Engineer: The target is an FMN-dependent NADH:quinone oxidoreductase from Alphaproteobacteria, and the binder is a nanobody.

Target sequence: MSTLLHISASSRTANSRSRRLGQRASERICAAHPALKLCRRDLTQPFLPHPDEAFVEASLRPALNRTADDRAALALSESLIAELEVSDLLVIDFPMYNFAVPSSLKAWLDLVLRPNRTFRVTAKGKIGALADRPAICIMAAGGRFDGPQAQPDFATPYLRHALQTIGIGSSQFFIFDRAGRAQHQETDRDFDRWIGGLLRTIRPGHAPLRQSLPSSEPH

Starting nanobody: QWQLVESGGGLVQAGGSLRLSCTASGFTFPLFLMGWYRQTAGNEREWVAFILSSGGLIYADSVKGRFTISRDNAKNTVYLQMNSLKPEDTAVYYCAARDARLWNGELSEIYWGQGTPVTVSS

The two are predicted to dock like this:
Amino acid sequence: MSTLLHISASSRTANSRSRRLGQRASERICAAHPALKLCRRDLTQPFLPHPDEAFVEASLRPALNRTADDRAALALSESLIAELEVSDLLVIDFPMYNFAVPSSLKAWLDLVLRPNRTFRVTAKGKIGALADRPAICIMAAGGRFDGPQAQPDFATPYLRHALQTIGIGSSQFFIFDRAGRAQHQETDRDFDRWIGGLLRTIRPGHAPLRQSLPSSEPH
Amino acid sequence: QWQLVESGGGLVQAGGSLRLSCTASGFTFPLFLMGWYRQTAGNEREWVAFILSSGGLIYADSVKGRFTISRDNAKNTVYLQMNSLKPEDTAVYYCAARDARLWNGELSEIYWGQGTPVTVSS
């Protein structure tokens, strides 16, 4: 059984361009692959907790030494990891906030990037524990990443690295760097072209995506 | 109990037209992905036309310009107008729908009609 996990991170629920394109992506994927089950995770309803002392202590304790209280402190993290483990495709939509991923997405990453659970620490670095799978990442930003008023993008390289750390190397980014200025129809045409190229290469249970079109990532 | 009831299939000569209808009933939740698939013998069901939750319409390349999908929300009915039919359009046509609700940790699955046969003679 194949599953699409769709994660949405915008604090705006009604007027979010990143959520709108994420929904469009999930609908197109599910139309092309009707046997996929859709699992949705809205990171703002409710917001995930920040890691607290109990979580950090439990996550660092060797699994064989964990108490019932430690297991309770890890329960939410385990449920989020289980959602991720059973998925065969990912859609992640988010706005860039303050040059980076929003705090809602950071909280999810803090709860799913766990030593000796989703990656191993070795003398040569971290090795991901999850099987690779396609990850379609959609970022909305208010400003440009090129030209005379360019802003830095610390969100894309961070999220790519975080996903790679747990074993997900097949991420593709659609970057919406003039959010709030582009007409919906123009943005939809650009997105449909981009996702349409990716959908021709996606097969549930197959190898990671092959990039057939230029990435929309900024420099 | 949910139901998707298709009608309008049949036999038609190449170049002819048919209009398929699908009425949804018994659902206790809003539906967002209503559309049409088709299946030929020995093959998987393939996507034909779909209505996105935004109201946007999408079509498979093989039917663009010949088929038109539409919806009557008051009747909870989706239509597929098939013009300029070709023998290659011969298939069983299935209406499909998917739950519009966003549920953390819950799975959304597709619902199928029973299918309506369409035969296009040369």
């Amino acid at each position: 059984m194949s599953t699409l996990l769709h994660i949405s991170a915008s604090s705006r629920t009604a007027n979010s361009r990143s959520r709108r394109l994420g929904q469009r992506a999930s609908e197109r994927i599910c139309a092309a692959h009707p046997a996929l089950k859709l699992c949705r995770r809205d990171l703002t309803q409710p917001f995930l907790p920040h890691p607290d002392e109990a979580f950090v202590e439990a996550s660092l304790r060797p699994a064989l030494n964990r108490t019932a209280d430690d297991r309770a402190a890890l329960a939410l993290s385990e449920s989020l990891i289980a959602e991720l483990e059973v998925s065969d495709l990912l859609v992640i939509d988010f706005p860039m906030y303050n040059f980076a991923v929003p705090s809602s997405l950071k909280a999810w990453l803090d709860l799913v990037l766990r030593p000796n659970r989703t990656f191993r620490v070795t003398a040569k670095g971290k090795i991901g524990a999850l099987a690779d799978r396609p990850a379609i990442c959609i970022m909305a930003a208010g400003g440009r990443f090129d030209g005379p008023q360019a802003q830095p993008d610390f969100a894309t390289p961070y999220l790519r690295h975080a996903l790679q750390t747990i074993g997900i190397g097949s991420s593709q980014f659609f970057i919406f760097d003039r959010a709030g200025r582009a007409q919906h129809q123009e943005t939809d045409r650009d997105f449909d072209r981009w996702i349409g190229g990716l959908l021709r290469t996606i097969r549930p249970g197959h190898a990671p995506l092959r990039q057939s079109l230029p990435s929309s990532e900024p420099h | 109990q949910w139901q998707l009831v298709e009608s309008g299939g049949g036999l038609v000569q190449a170049g002819g037209s048919l209009r398929l209808s699908c009425t949804a009933s018994g659902f206790t939740f809003p539906l967002f992905l209503m559309g049409w698939y088709r299946q030929t013998a020995g093959n998987e069901r393939e996507w034909v036309a779909f209505i996105l939750s935004s109201g946007g319409l999408i079509y498979a390349d093989s039917v663009k310009g010949r088929f038109t999908i539409s919806r009557d929300n008051a009747k909870n009915t989706v239509y597929l107008q098939m013009n300029s039919l070709k023998p290659e359009d011969t298939a069983v046509y299935y209406c499909a729908a998917r739950d519009a609700r966003l549920w953390n940790g819950e799975l959304s699955e597709i619902y199928w009609g029973q299918g309506t046969p369409v035969t296009v003679s040369s």

What does the site look like?

Analyst: It includes a helical stretch of the target from Arg20 to Ala32, a loop around Pro34, and a strand from Lys37 to Asp42. Numbering is sequential along each chain, with no antibody scheme. All structures and binding outcomes here are computed rather than measured.

Engineer: Each candidate is compared with the parent sequence, the best design so far. Is the effect of Ile110 to Thr, in the binder's CDR3, on affinity positive, negative, or null?

Analyst: Positive, as predicted, so Thr110 is carried forward. Isoleucine rests against target Pro34, whereas threonine hydrogen-bonds to that residue's backbone. A small polar side chain probably suits this loop because it offers the backbone a partner.

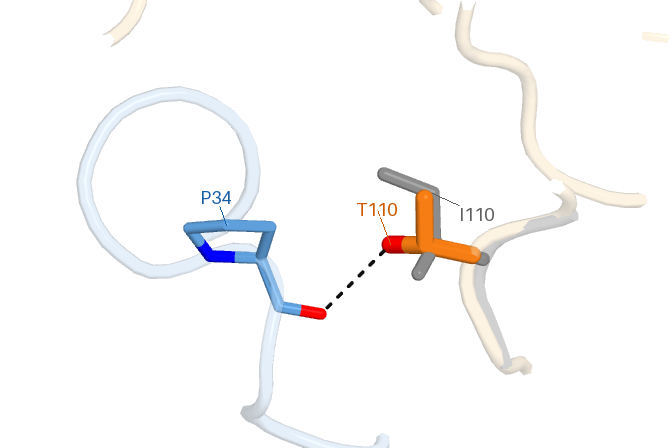
Binder Ile110 to Thr beside target Pro34, with the old side chain gray, the new one orange and the target blue. In every panel, a dashed line is a polar contact in that particular model; some don't hold up in repeat predictions, and the text doesn't count them.

Engineer: Does the Arg98 to Tyr candidate, also in CDR3, bind less well than the parent sequence?

Analyst: Yes, far less well in the prediction, so Arg98 stays. Arginine lies against target Cys30 and hydrogen-bonds to the backbone of target Pro34 and Leu36. Tyrosine cannot be placed reliably. Its rigid ring and lone hydroxyl likely cannot reproduce the bonds of a long, flexible donor.

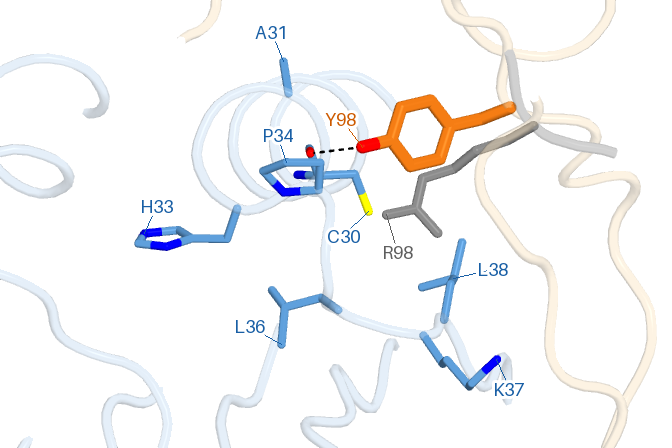
Binder Arg98 to Tyr, with target residues including Cys30, Pro34 and Leu36.

Engineer: We are deciding what to keep, so should Arg98 to Trp bind worse than the parent sequence?

Analyst: Yes, it is expected to bind far worse, and it is dropped. Tryptophan also has no dependable modelled position. Both aromatic results suggest that bulk cannot replace arginine's hydrogen bonds to the target loop.

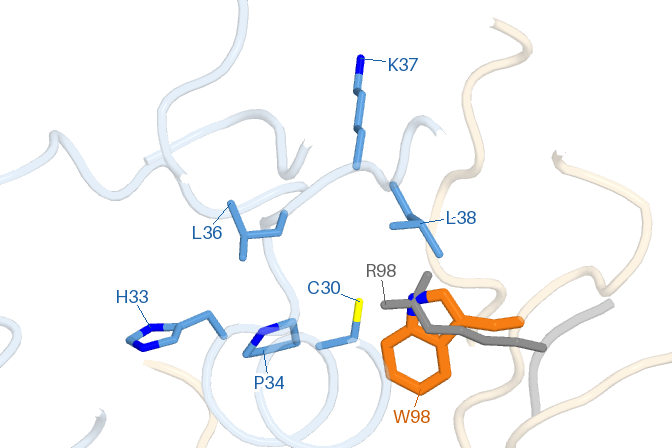
Binder Arg98 to Trp, with target residues including Cys30, Pro34 and Leu36.

Engineer: Is the effect of Met34 to Arg, in the binder's CDR1, positive, negative, or null?

Analyst: Positive for predicted affinity, and Arg34 joins the parent sequence. Neither side chain keeps a consistent contact with the target, so the contacts do not explain the gain.

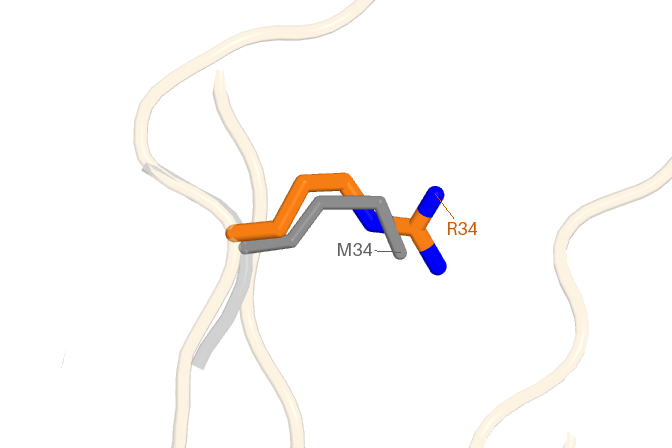
Binder Met34 to Arg, with no target residue close enough to be drawn.

Engineer: Does Glu109 to Gly, in CDR3, leave the nanobody binding less well?

Analyst: No, it is modelled to bind about as well, and Glu109 stays. Glutamate lies along target Lys37 and forms a salt bridge with it, while glycine only grazes it. Elsewhere, binder Trp47 gains contact with target Ala31, and binder Leu102 with target Arg40. Those may compensate, or the salt bridge may be worth little.

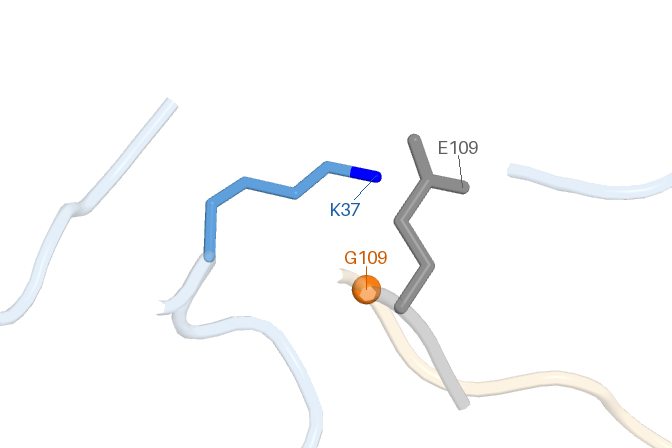
Binder Glu109 to Gly beside target Lys37.

Engineer: Should we expect Ser53 to Arg, in CDR2, to bind worse than the parent sequence?

Analyst: Yes, the prediction is worse, so Ser53 is retained. Serine hydrogen-bonds to target Glu27 through both backbone and side chain. Arginine keeps the backbone bond but leans on target Gln23, forming no salt bridge with Glu27. Losing the short hydroxyl bond is the likely cost.

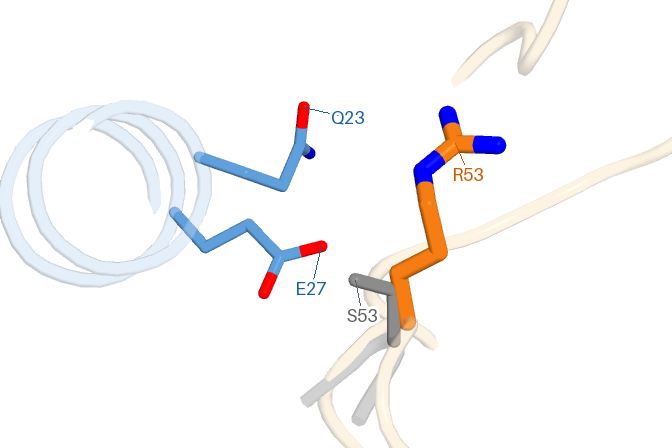
Binder Ser53 to Arg with target Gln23 and Glu27.

Engineer: For Ser108 to Val, in CDR3, is the effect positive, negative, or null?

Analyst: Null for computed affinity, so Ser108 remains. Both residues pair backbone to backbone with target Leu38, a hydrogen bond that needs no particular side chain. Binder Leu102 also gains contact with target Arg40, without evident benefit.

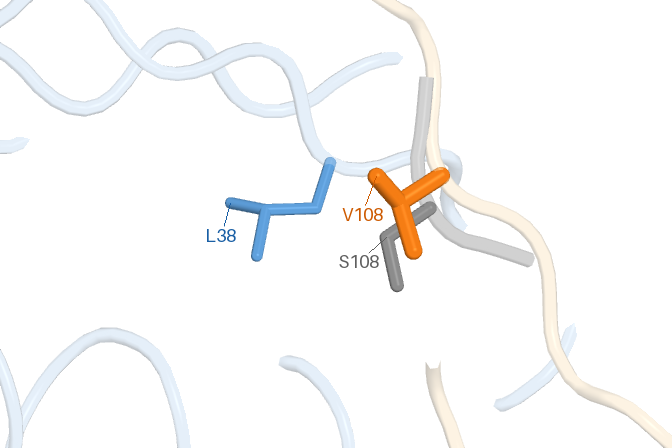
Binder Ser108 to Val beside target Leu38.

Engineer: Does Ser108 to Leu bind less well than the parent sequence?

Analyst: Yes, it is predicted to bind less well and is set aside. The backbone bond persists, leucine now presses against target Leu38, and binder Leu102 again meets target Arg40. Since valine is tolerated, leucine's longer reach may crowd the strand pairing.

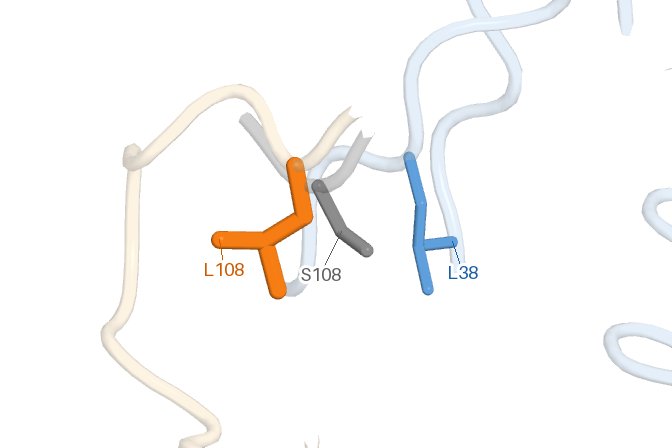
Binder Ser108 to Leu beside target Leu38.

Engineer: Before we decide on Trp103 to Tyr, in CDR3, should it bind worse?

Analyst: No, it is expected to bind about the same, and Trp103 stays. Tryptophan covers target Arg40, Arg41 and Asp42, while tyrosine covers Arg40 and Asp42. The smaller aromatic ring apparently supplies enough surface against this end of the strand.

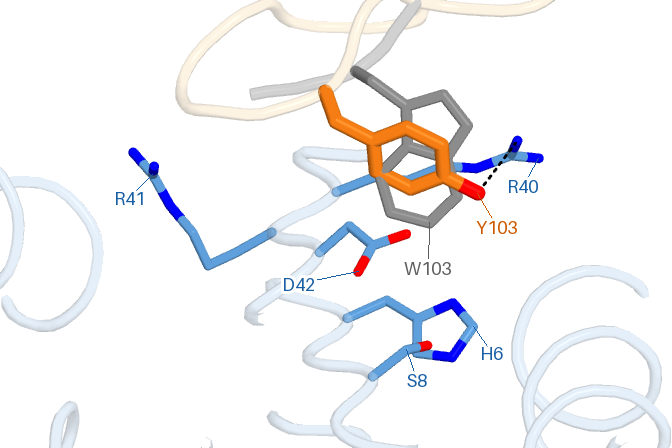
Binder Trp103 to Tyr, with target residues including Arg40, Arg41 and Asp42.

Engineer: Is the effect of Ser54 to Asp, in CDR2, positive, negative, or null?

Analyst: Positive for predicted binding, so Asp54 is carried forward. Serine hardly reaches target Arg24, but aspartate forms salt bridges with target Arg20 and Arg24. These sit a helical turn apart, and matching their positive charge plausibly drives the gain. Binder framework residues Tyr37 and Trp47 also pick up contact with target Ala31, which may contribute.

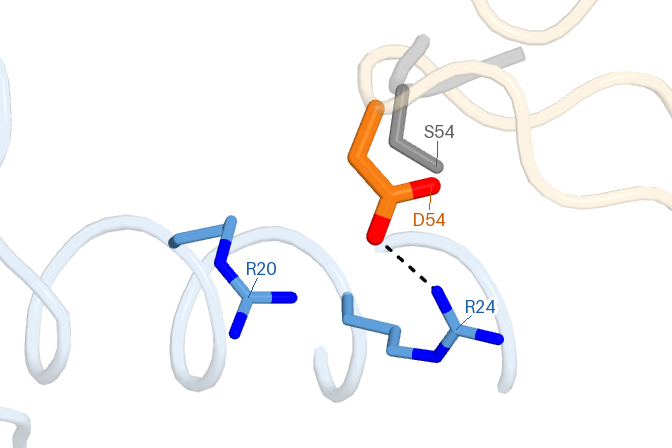
Binder Ser54 to Asp with target Arg20 and Arg24.

Engineer: Does Glu109 to Gln, in CDR3, bind less well than this new parent sequence?

Analyst: No, about as well by computation, and Glu109 is kept. A neutral hydrogen bond replaces the salt bridge to target Lys37. Together with the glycine result, this suggests that the charge here is dispensable.

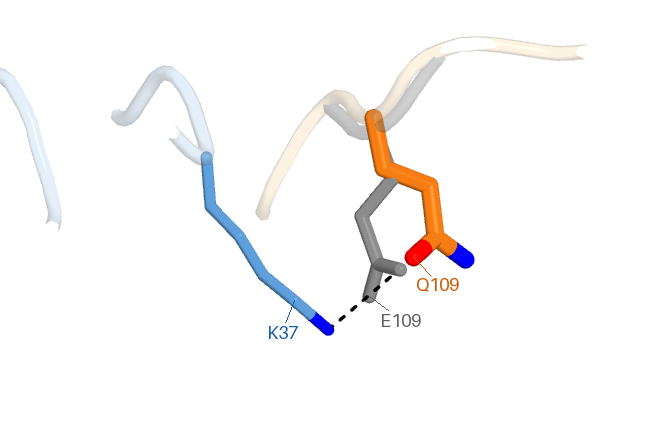
Binder Glu109 to Gln beside target Lys37.

Engineer: In weighing Leu107 to Ile, in CDR3, should we expect worse binding?

Analyst: No, predicted binding is about the same, so Leu107 remains. Both isomers rest on target Lys37 and Cys39, apparently offering equivalent nonpolar surface. Binder Tyr37 loses its packing against target Ala31, and binder Trp47 against target Ala32, with no clear penalty.

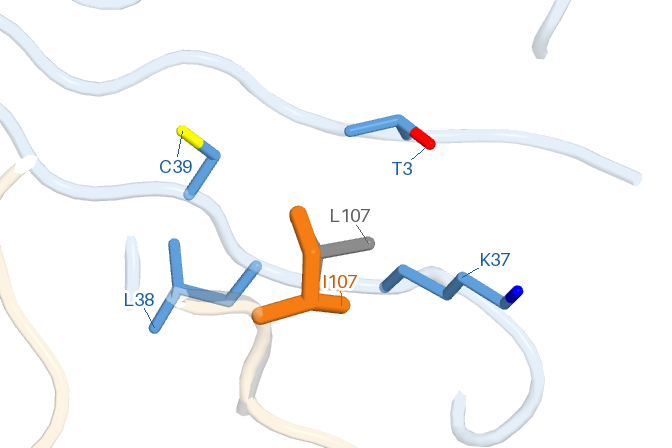
Binder Leu107 to Ile with target Thr3, Lys37, Leu38 and Cys39.

Engineer: Is the effect of Ser108 to Asp, in CDR3, positive, negative, or null?

Analyst: Strongly negative in the prediction, so Ser108 stays. Aspartate keeps the backbone pairing with target Leu38, adds a hydrogen bond to that backbone and lies against the residue. Those contacts alone do not explain the drop. It may crowd the strand as leucine seems to, with the added cost of partly burying a charge.

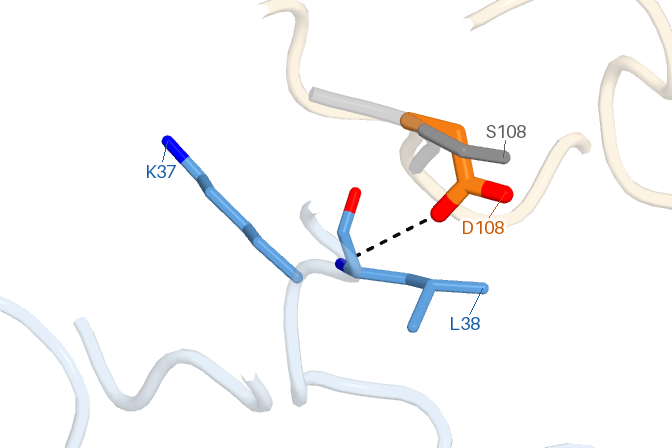
Binder Ser108 to Asp with target Lys37 and Leu38.

Engineer: Does Leu107 to Phe, in CDR3, bind less well than the parent sequence?

Analyst: No, it is modelled to bind about as well, and Leu107 is retained. Phenylalanine sits against target Lys37 and Cys39 just as leucine does. This position seems to accept hydrophobic side chains of several shapes.

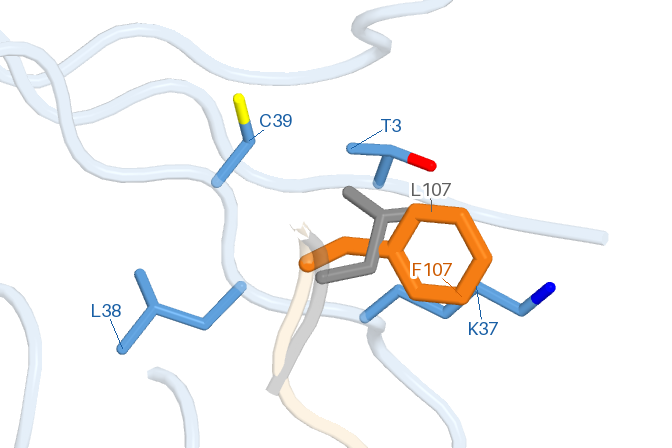
Binder Leu107 to Phe with target Thr3, Lys37, Leu38 and Cys39.

Engineer: Which design ranks best overall?

Analyst: The one combining the substitutions Ile110 to Thr, Met34 to Arg and Ser54 to Asp. It is predicted to bind far better than the start, with a confidently modelled interface.

Its sequence is: QWQLVESGGGLVQAGGSLRLSCTASGFTFPLFLRGWYRQTAGNEREWVAFILSDGGLIYADSVKGRFTISRDNAKNTVYLQMNSLKPEDTAVYYCAARDARLWNGELSETYWGQGTPVTVSS

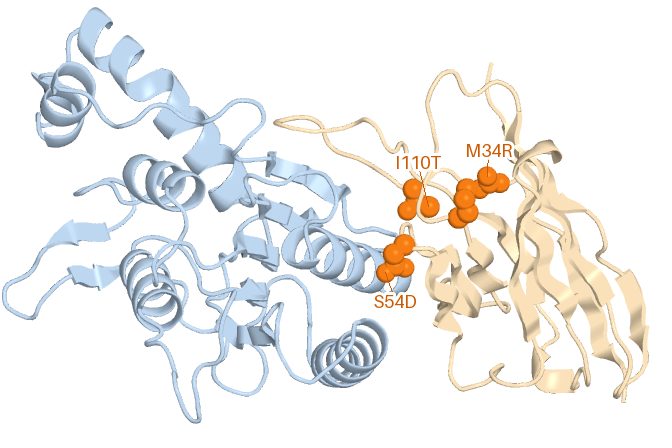
The final complex, with the target pale blue, the binder pale orange and the side chains that differ from the start as orange spheres.

Engineer: What does this target want from a binder?

Analyst: Along the target helix, the predictions favor a carboxylate at binder position 54 facing Arg20 and Arg24, and a small hydroxyl at 53 for Glu27. At the target loop, they favor binder Arg98 and Thr110, both hydrogen-bonding to its backbone. Binder Tyr37, Trp47, Phe50 and Trp112 supply aromatic packing around target Ala31 to Pro34, though no substitution tests them. Binder Arg34 is favored for reasons the contacts leave open.

Along the target strand, the predictions favor backbone pairing through a compact, uncharged residue at binder position 108. There is more freedom nearby in the binder: 103 takes tryptophan or tyrosine, 107 takes several hydrophobic residues, and 109 needs no charge. They argue against aromatics at 98, arginine at 53, and leucine or aspartate at 108, even where the substitution adds contacts.